The target is a bacterial nucleotidyltransferase domain-containing protein.

Target sequence: MPGIFFPSSSPRFADPGRTVAELKTLSSALGERNALIERICLFGSYAEGNACARSDADVLVVLSRDRRPVRERLEEFLLAFADAPVPVDVLVCTRSELDEARKEGNRFMNRAASGIDLYRRV

Starting minibinder: SFLKKLLESILDGLEEAFEKGDALAIRVAQSLFRDFPKIVEENPDDEDLSEDDKKKFEDARAEFNEKFINQ

Predicted complex (target, then binder):
């Protein structure tokens, strides 16, 4: 019995492409409601194509400006992604904060900003 | 530096959470305590965070847990 490989008659993970498409829809709606949003980026396992059923989606929100402390920014965007098809880990920064992190060679922020565009303001 | 400014913003936001004490503020603080160490771990060569800065973060987390989690 050990070592018998069962066929995939009961897939364990829904289509991750569908999850990304739903996140794009949510992000577009959010961008239409909030003019300060420049970009919403997907990174991590969903962007790298190795998400599993328990994976959270990692999202970076880039604002043109925001003088609020990090807490207030997170309050808004954690609520905004509450309807997502999977749990969402949200990071929020301004464009100038992102530029500073990238100039300093911050590996985390470079990877986050180089993911998939869920929304980009034209 | 980005990490130093991020830590300062986290500590400022936690001060407001201590004042308000509502469920959303607590959830936000928990998210910050989870995410900040991940960012630091990915940038081990960053010298902007002193041992004192790391202690401030750890002390803030302990104070938060004592006030809002361990009640």
């Amino acid at each position: 019995m050990p070592g018998i490989f069962f066929p995939s008659s009961s897939p364990r993970f829904a289509d991750p492409g569908r999850t990304v498409a739903e996140l794009k829809t949510l992000s577009s709606a959010l961008g239409e409601r909030n003019a300060l949003i420049e970009r919403i980026c997907l990174f991590g396992s969903y962007a790298e194509g190795n998400a599993c059923a328990r994976s959270d989606a990692d999202v970076l929100v880039v604002l043109s400006r925001d003088r609020r402390p990090v807490r207030e920014r997170l309050e808004e965007f954690l609520l905004a992604f509450a309807d997502a098809p999977v749990p969402v880990d949200v990071l929020v920064c301004t464009r100038s904060e992102l530029d500073e992190a990238r100039k300093e060679g911050n590996r985390f922020m470079n990877r986050a900003a180089s993911g998939i565009d869920l929304y980009r303001r034209v | 530096s980005f990490l130093k400014k991020l830590l300062e913003s986290i500590l400022d936001g936690l001060e407001e959470a201590f004042e308000k004490g509502d469920a959303l503020a607590i959830r936000v603080a928990q998210s910050l305590f989870r995410d900040f160490p991940k960012i630091v771990e990915e940038n081990p060569d960053d010298e902007d965070l002193s041992e004192d800065d790391k202690k401030k973060f750890e002390d803030a987390r302990a104070e938060f847990n004592e006030k809002f989690i361990n009640q």

All structures and outcomes here were computed, not measured, and real binding may differ.

Trial 1 made the swap D35T in the binder's second helix, and predicted affinity was much higher. Asp35 had rested against the target's Leu91, with its negative charge close to the target's Asp89. Neutral threonine only grazed Leu91, which the binder's Ile39 now contacted. Relief of charge repulsion probably explained the gain, and this design became the running best.

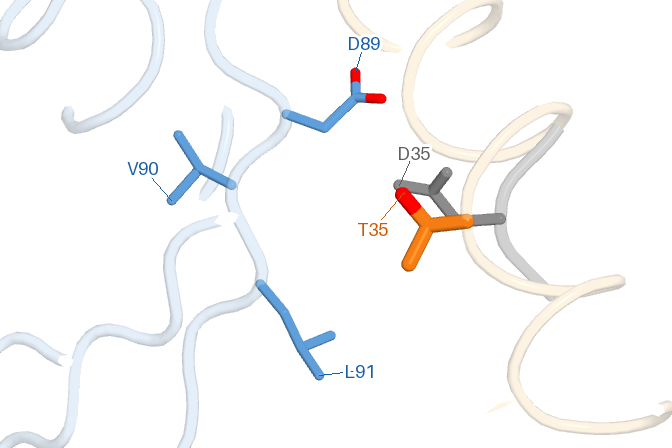
D35T near the target's Asp89 and Leu91, with the old side chain gray, the new one orange and target residues blue. Dashes in these pictures mark polar contacts in a single prediction; a bond that most other predictions lack is treated as absent in the text.

Trial 2, S1T at the binder's N-terminus, was expected to hurt badly. Serine and threonine both just brushed the target's Glu100 and Glu104. The binder's Ile39 lost touch with the target's Leu91, but the contacts did not readily explain so large a drop.

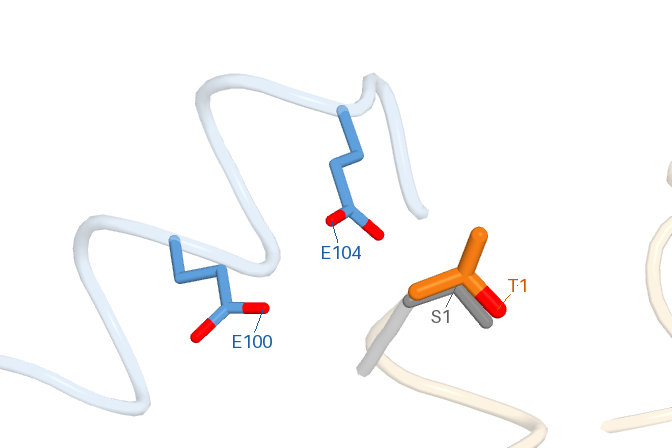
S1T beside the target's Glu100 and Glu104.

Trial 3 combined F2Y, L6Q, S31R and R34K, and predicted affinity was far lower. In the binder's first helix, Phe2 had nestled against the target's Glu97, Ala101 and Met109, with a backbone hydrogen bond to Glu104. Tyrosine kept only Ala101 and Met109. The binder's Arg31 and Lys34 both formed salt bridges to the target's Asp89, yet the combination fared poorly, and no single swap could be blamed.

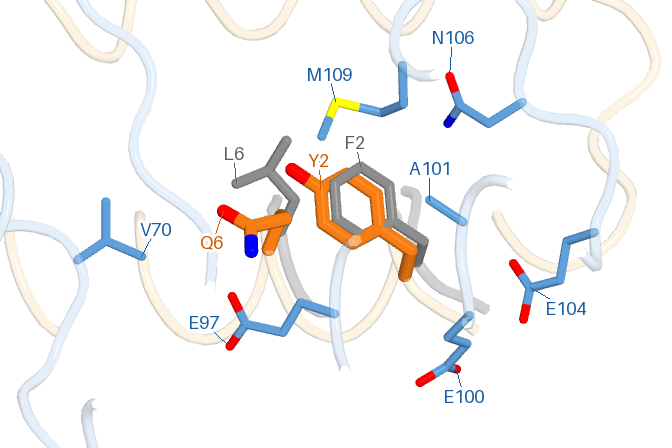
F2Y and L6Q with the target's Val70, Glu97, Ala101, Glu104 and Met109.

Trial 4 tested F2V alone, which was expected to hurt severely. Of the phenylalanine's contacts, valine retained only a faint one with the target's Ala101, and the salt bridge from the binder's Lys5 to the target's Glu100 disappeared. A short, branched side chain apparently could not cover the surface that the ring had.

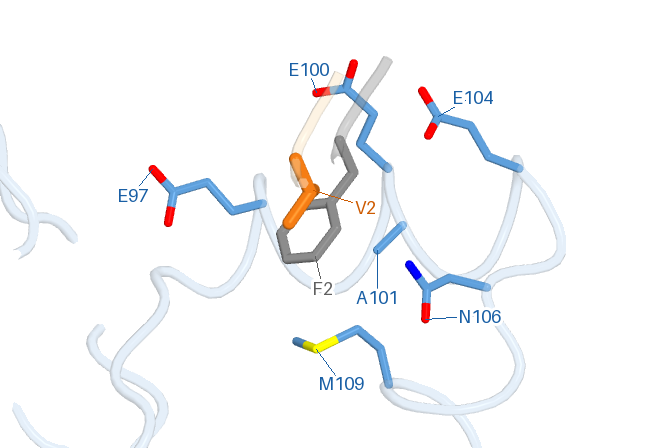
F2V facing the target's Glu97, Ala101 and Met109.

With E42F in trial 5, predicted affinity was again much lower. Glu42, late in the binder's second helix, had leaned on the target's Phe108 and paired with its Arg111. Phenylalanine lay against both, plus Arg107, but could not form the salt bridge. The charge pair seemed to be worth more than added nonpolar contact.

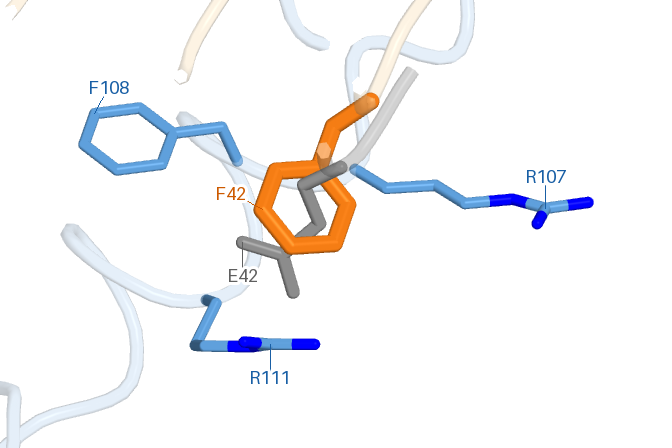
E42F among the target's Arg107, Phe108 and Arg111.

Trial 6 brought together F2D, V28A, K38Y and I39V, and was expected to hurt greatly. The variant could not be placed reliably on the target. The swaps removed the binder's Phe2 ring, shortened side chains facing the target's Leu74 and Leu91, and took away the charge paired with its Asp58 and Asp89. Any of these might have mattered.

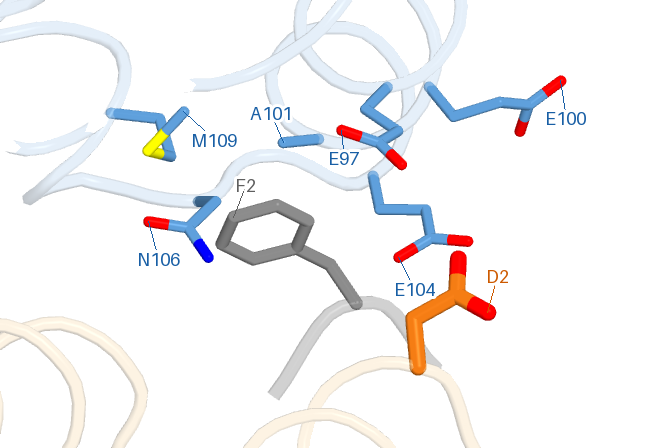
F2D with the target's Glu97, Glu100, Ala101, Glu104 and Met109.

For F2H with L24Y, in trial 7, predicted affinity was far lower, and the binding position was uncertain. Histidine is more polar than phenylalanine, and tyrosine is bulkier than the leucine that had sat against the target's Glu75 and Leu79. Their effects could not be separated.

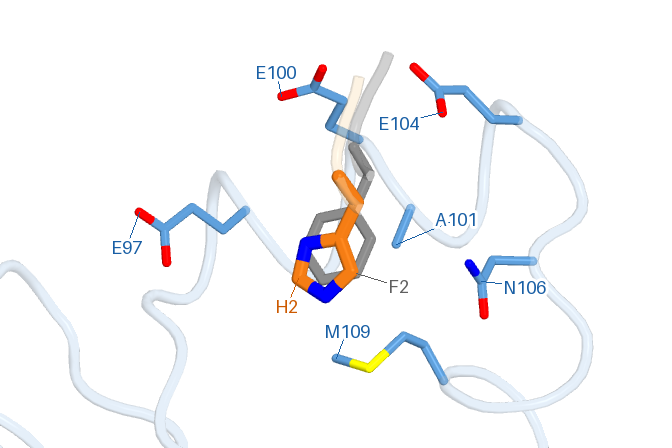
F2H near the target's Ala101 and Met109, with the variant laid onto the earlier design's pose.

Trial 8 introduced L24R, L32E, I39L and E42M, a set expected to hurt heavily. No dependable complex emerged. Charges replaced the leucines that had met the target's Leu79 and Leu74, while methionine could not pair with its Arg111. Putting charge against nonpolar surface is usually costly and may have contributed.

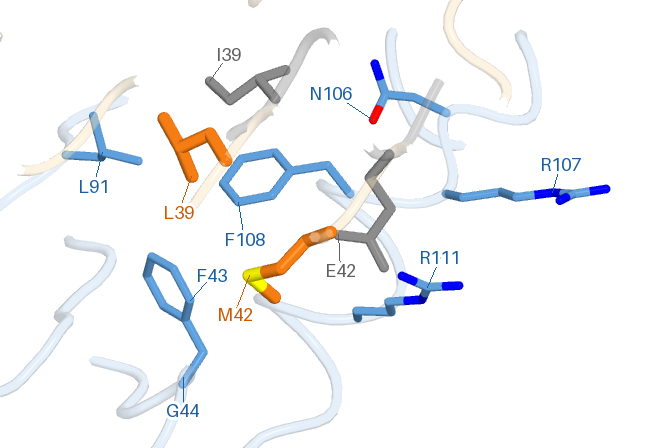
E42M and I39L with the target's Leu91, Phe108 and Arg111.

Trial 9 paired F2L with K20G, and predicted affinity was sharply lower. Leucine held on to only the target's Met109. Glycine removed a positive charge from beside the target's Arg71, but made no lasting contact and tends to destabilize helices. Any electrostatic relief was apparently outweighed.

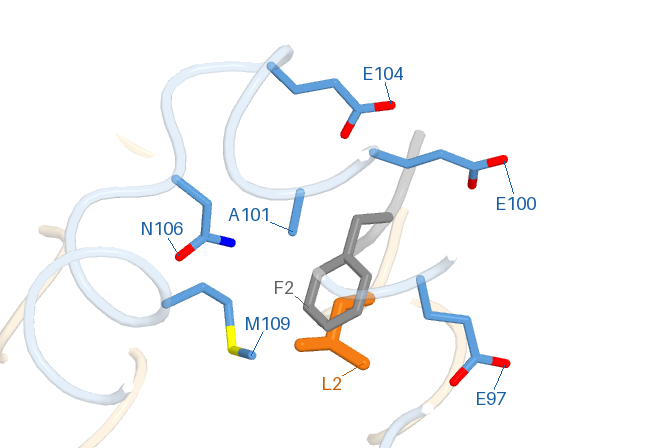
F2L facing the target's Glu97, Ala101 and Met109.

In trial 10, S9D, S31V, F33L and R34K together were expected to hurt. The binder's Val31 reached the target's Leu78, and Lys34 bridged to the target's Asp56 as well as Asp89. However, Asp9 lacked serine's hydrogen bond to the backbone of the target's Val70. Binder position 33 had no consistent target contact before or after, so F33L could have acted indirectly, through the binder's fold.

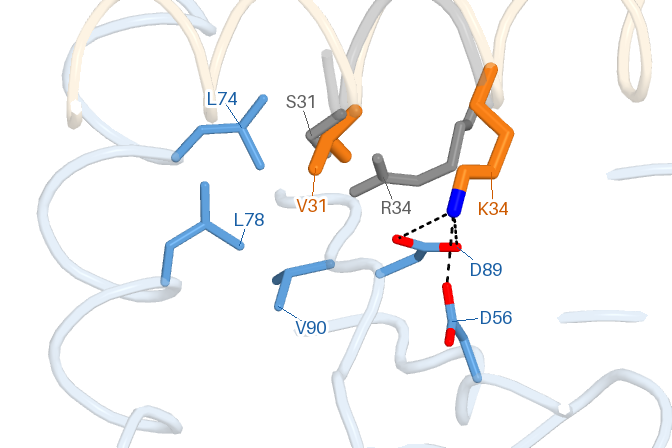
S31V and R34K with the target's Asp56, Leu78 and Asp89.

Trial 11 made the swaps F2G, E16Q, R27E and K38V, leaving predicted affinity much lower and the docking unresolved. Besides deleting the binder's Phe2 ring, the swaps removed charges that had paired with the target's Arg71, Asp58 and Asp89. The damage could not be assigned to any one of them.

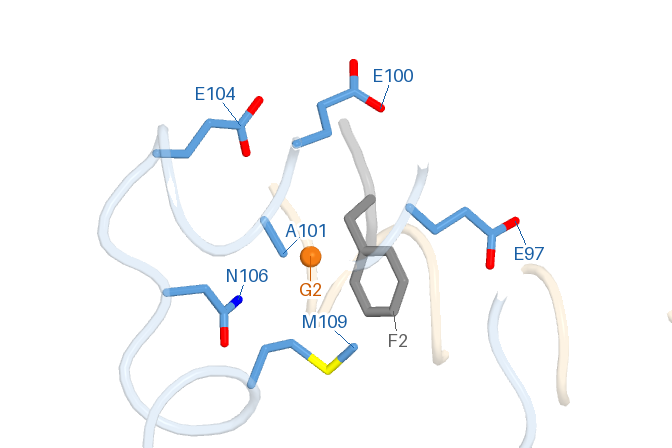
F2G beside the target's Glu97, Ala101 and Met109.

L6K, in trial 12, was expected to hurt a great deal. Leucine, in the binder's first helix, had skimmed the target's Val70, and lysine skimmed Val70 and Val92. These slight contacts explained little, though a charge may have been ill suited to such nonpolar surroundings.

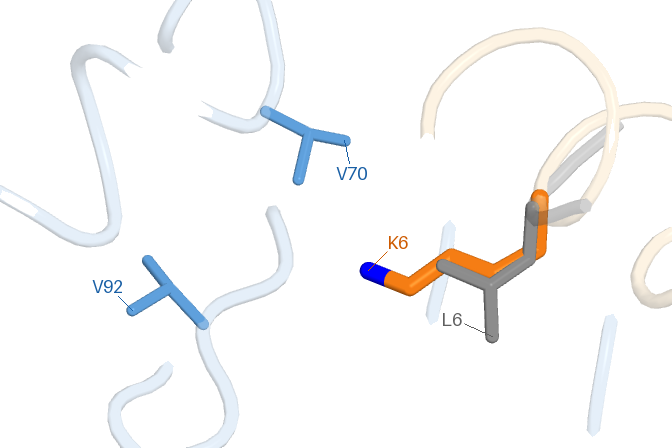
L6K near the target's Val70 and Val92.

Trial 13 combined S1K, L32R, K38A and E42D. Predicted affinity was far lower, with no trustworthy placement on the target. Arginine replaced the leucine facing the target's Leu74, alanine removed the charge serving its Asp58 and Asp89, and aspartate shortened the reach toward its Arg111. Each was a plausible liability.

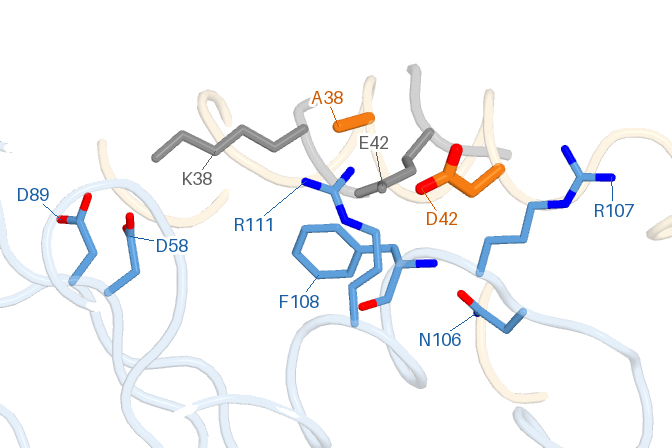
E42D and K38A with the target's Asp58, Asp89, Phe108 and Arg111.

Trial 14 paired E16Q with I39M and was expected to help. In the binder's first helix, Gln16 stayed against the target's Arg71, trading a salt bridge for a hydrogen bond. In the second, Met39 touched the target's Leu91 and Phe108, as isoleucine had. Flexible methionine may have fitted better, but neither swap was tested alone. Both were carried into the new running best.

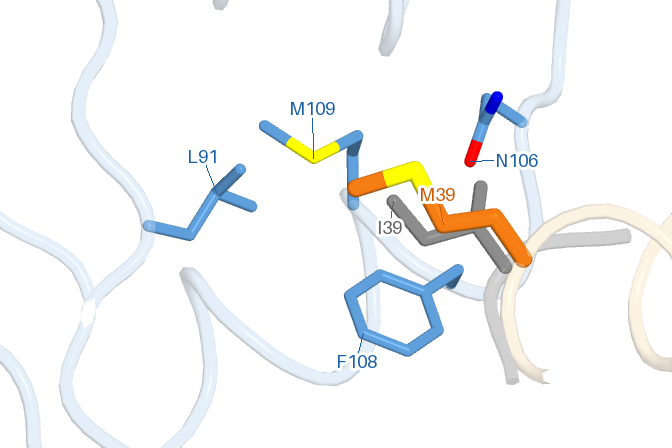
I39M with the target's Leu91 and Phe108.

With S1R, F2N, Q16D and N43Q in trial 15, predicted affinity was much lower. The binder's Asn2 made no sustained target contact. Asp16 restored a salt bridge to the target's Arg71 but sat near its like-charged Glu75. In the loop after the binder's second helix, Gln43 kept the hydrogen bond to the target's Asn106 but lost the one to the Arg107 backbone.

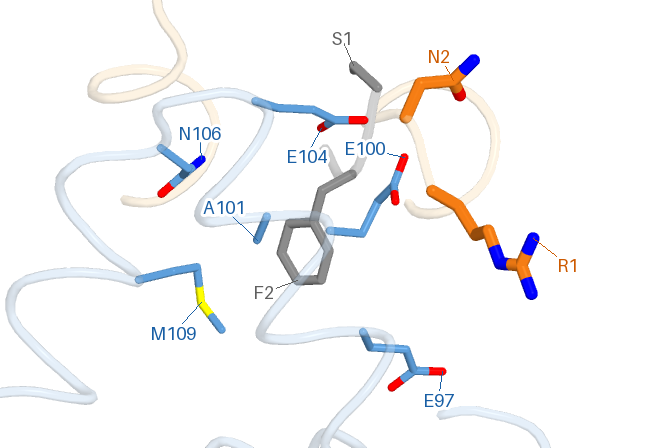
F2N and S1R with the target's Glu100, Ala101, Glu104 and Met109.

Trial 16, comprising S1K, F2N, G13N and E42Q, was expected to hurt markedly. The binder's Lys1 gained salt bridges to the target's Glu100 and Glu104, but Asn2 again found no partner, and Gln42 lacked the salt bridge to the target's Arg111. New charge pairs at the terminus apparently could not offset the losses.

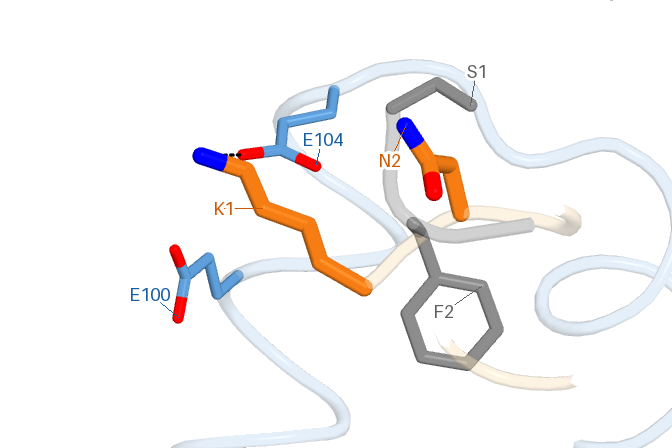
F2N and S1K near the target's Glu100 and Glu104, with the old binder laid onto the new pose.

Trial 17 made the swaps K5R, S9D, S31V and R34K, and predicted affinity was higher. The binder's Arg5 preserved the salt bridge to the target's Glu100, while Asp9 kept the hydrogen bond to the target's Val70 backbone and added contact with Pro69. The binder's Val31 settled against the target's Leu78 and Asp89, Lys34 bridged to the target's Asp56 and Asp89, and the unchanged Arg27 engaged the target's Asp89 and Val88 backbone.

This design became the running best. Three of its swaps had also appeared in trial 10, so the opposite outcome could have reflected keeping the binder's Phe33, adding K5R, or the intervening E16Q and I39M.

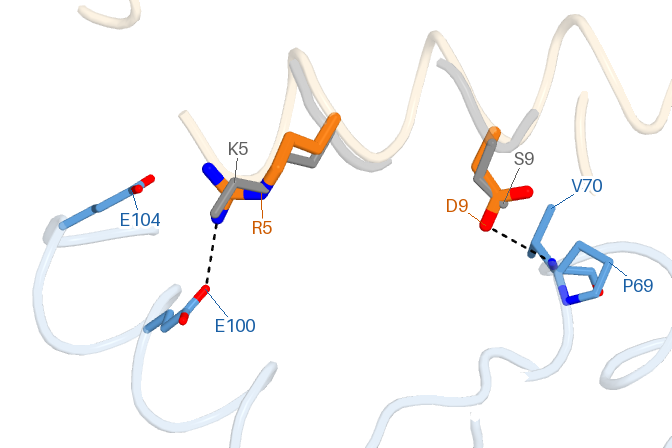
S9D and K5R with the target's Pro69, Val70 and Glu100.

In trial 18, L6F left predicted affinity about the same. Phenylalanine reached the target's Val70 and Leu91, where leucine had made no regular contact, but the binder's Met39 lost its hold on Leu91. Gains and losses may have cancelled, and the running best stayed unchanged.

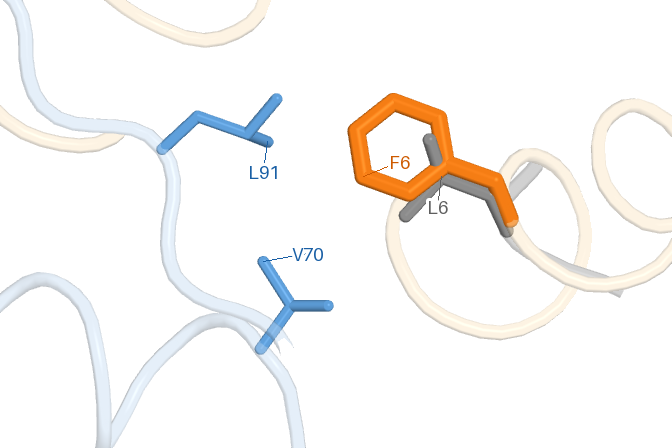
L6F with the target's Val70 and Leu91.

The best design overall came from trial 17. It carried K5R, S9D, E16Q, S31V, R34K, D35T and I39M, with a confidently modelled interface and predicted affinity far above that of the start.

Final sequence: SFLKRLLEDILDGLEQAFEKGDALAIRVAQVLFKTFPKMVEENPDDEDLSEDDKKKFEDARAEFNEKFINQ

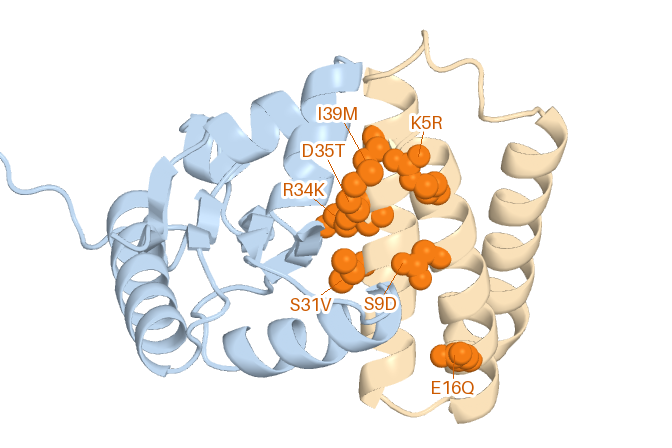
The final complex, with the target pale blue, the binder pale orange and side chains that differ from the start as orange spheres.

The predictions favored phenylalanine at binder position 2, against the target's Ala101 and Met109. Every variant replacing it fared far worse, although only valine was tried alone. The best design also kept nonpolar side chains at binder positions 24, 28, 31 and 32, along the target's Leu74, Leu78 and Leu79, and methionine at 39, against the target's Leu91 and Phe108.

Around the target's Asp56 and Asp89, the predictions favored positive side chains at binder positions 27 and 34 and, most clearly, neutral threonine over aspartate at 35. The binder's Glu42 suited the target's Arg111, while binder residues Arg5, Asp9, Gln16 and Asn43 supplied polar links to the target's Glu100, Val70 backbone, Arg71 and Asn106, respectively. The predictions argued against a negative charge at binder position 35, lysine at 6, threonine at 1, and trading the salt bridge at 42 for aromatic bulk.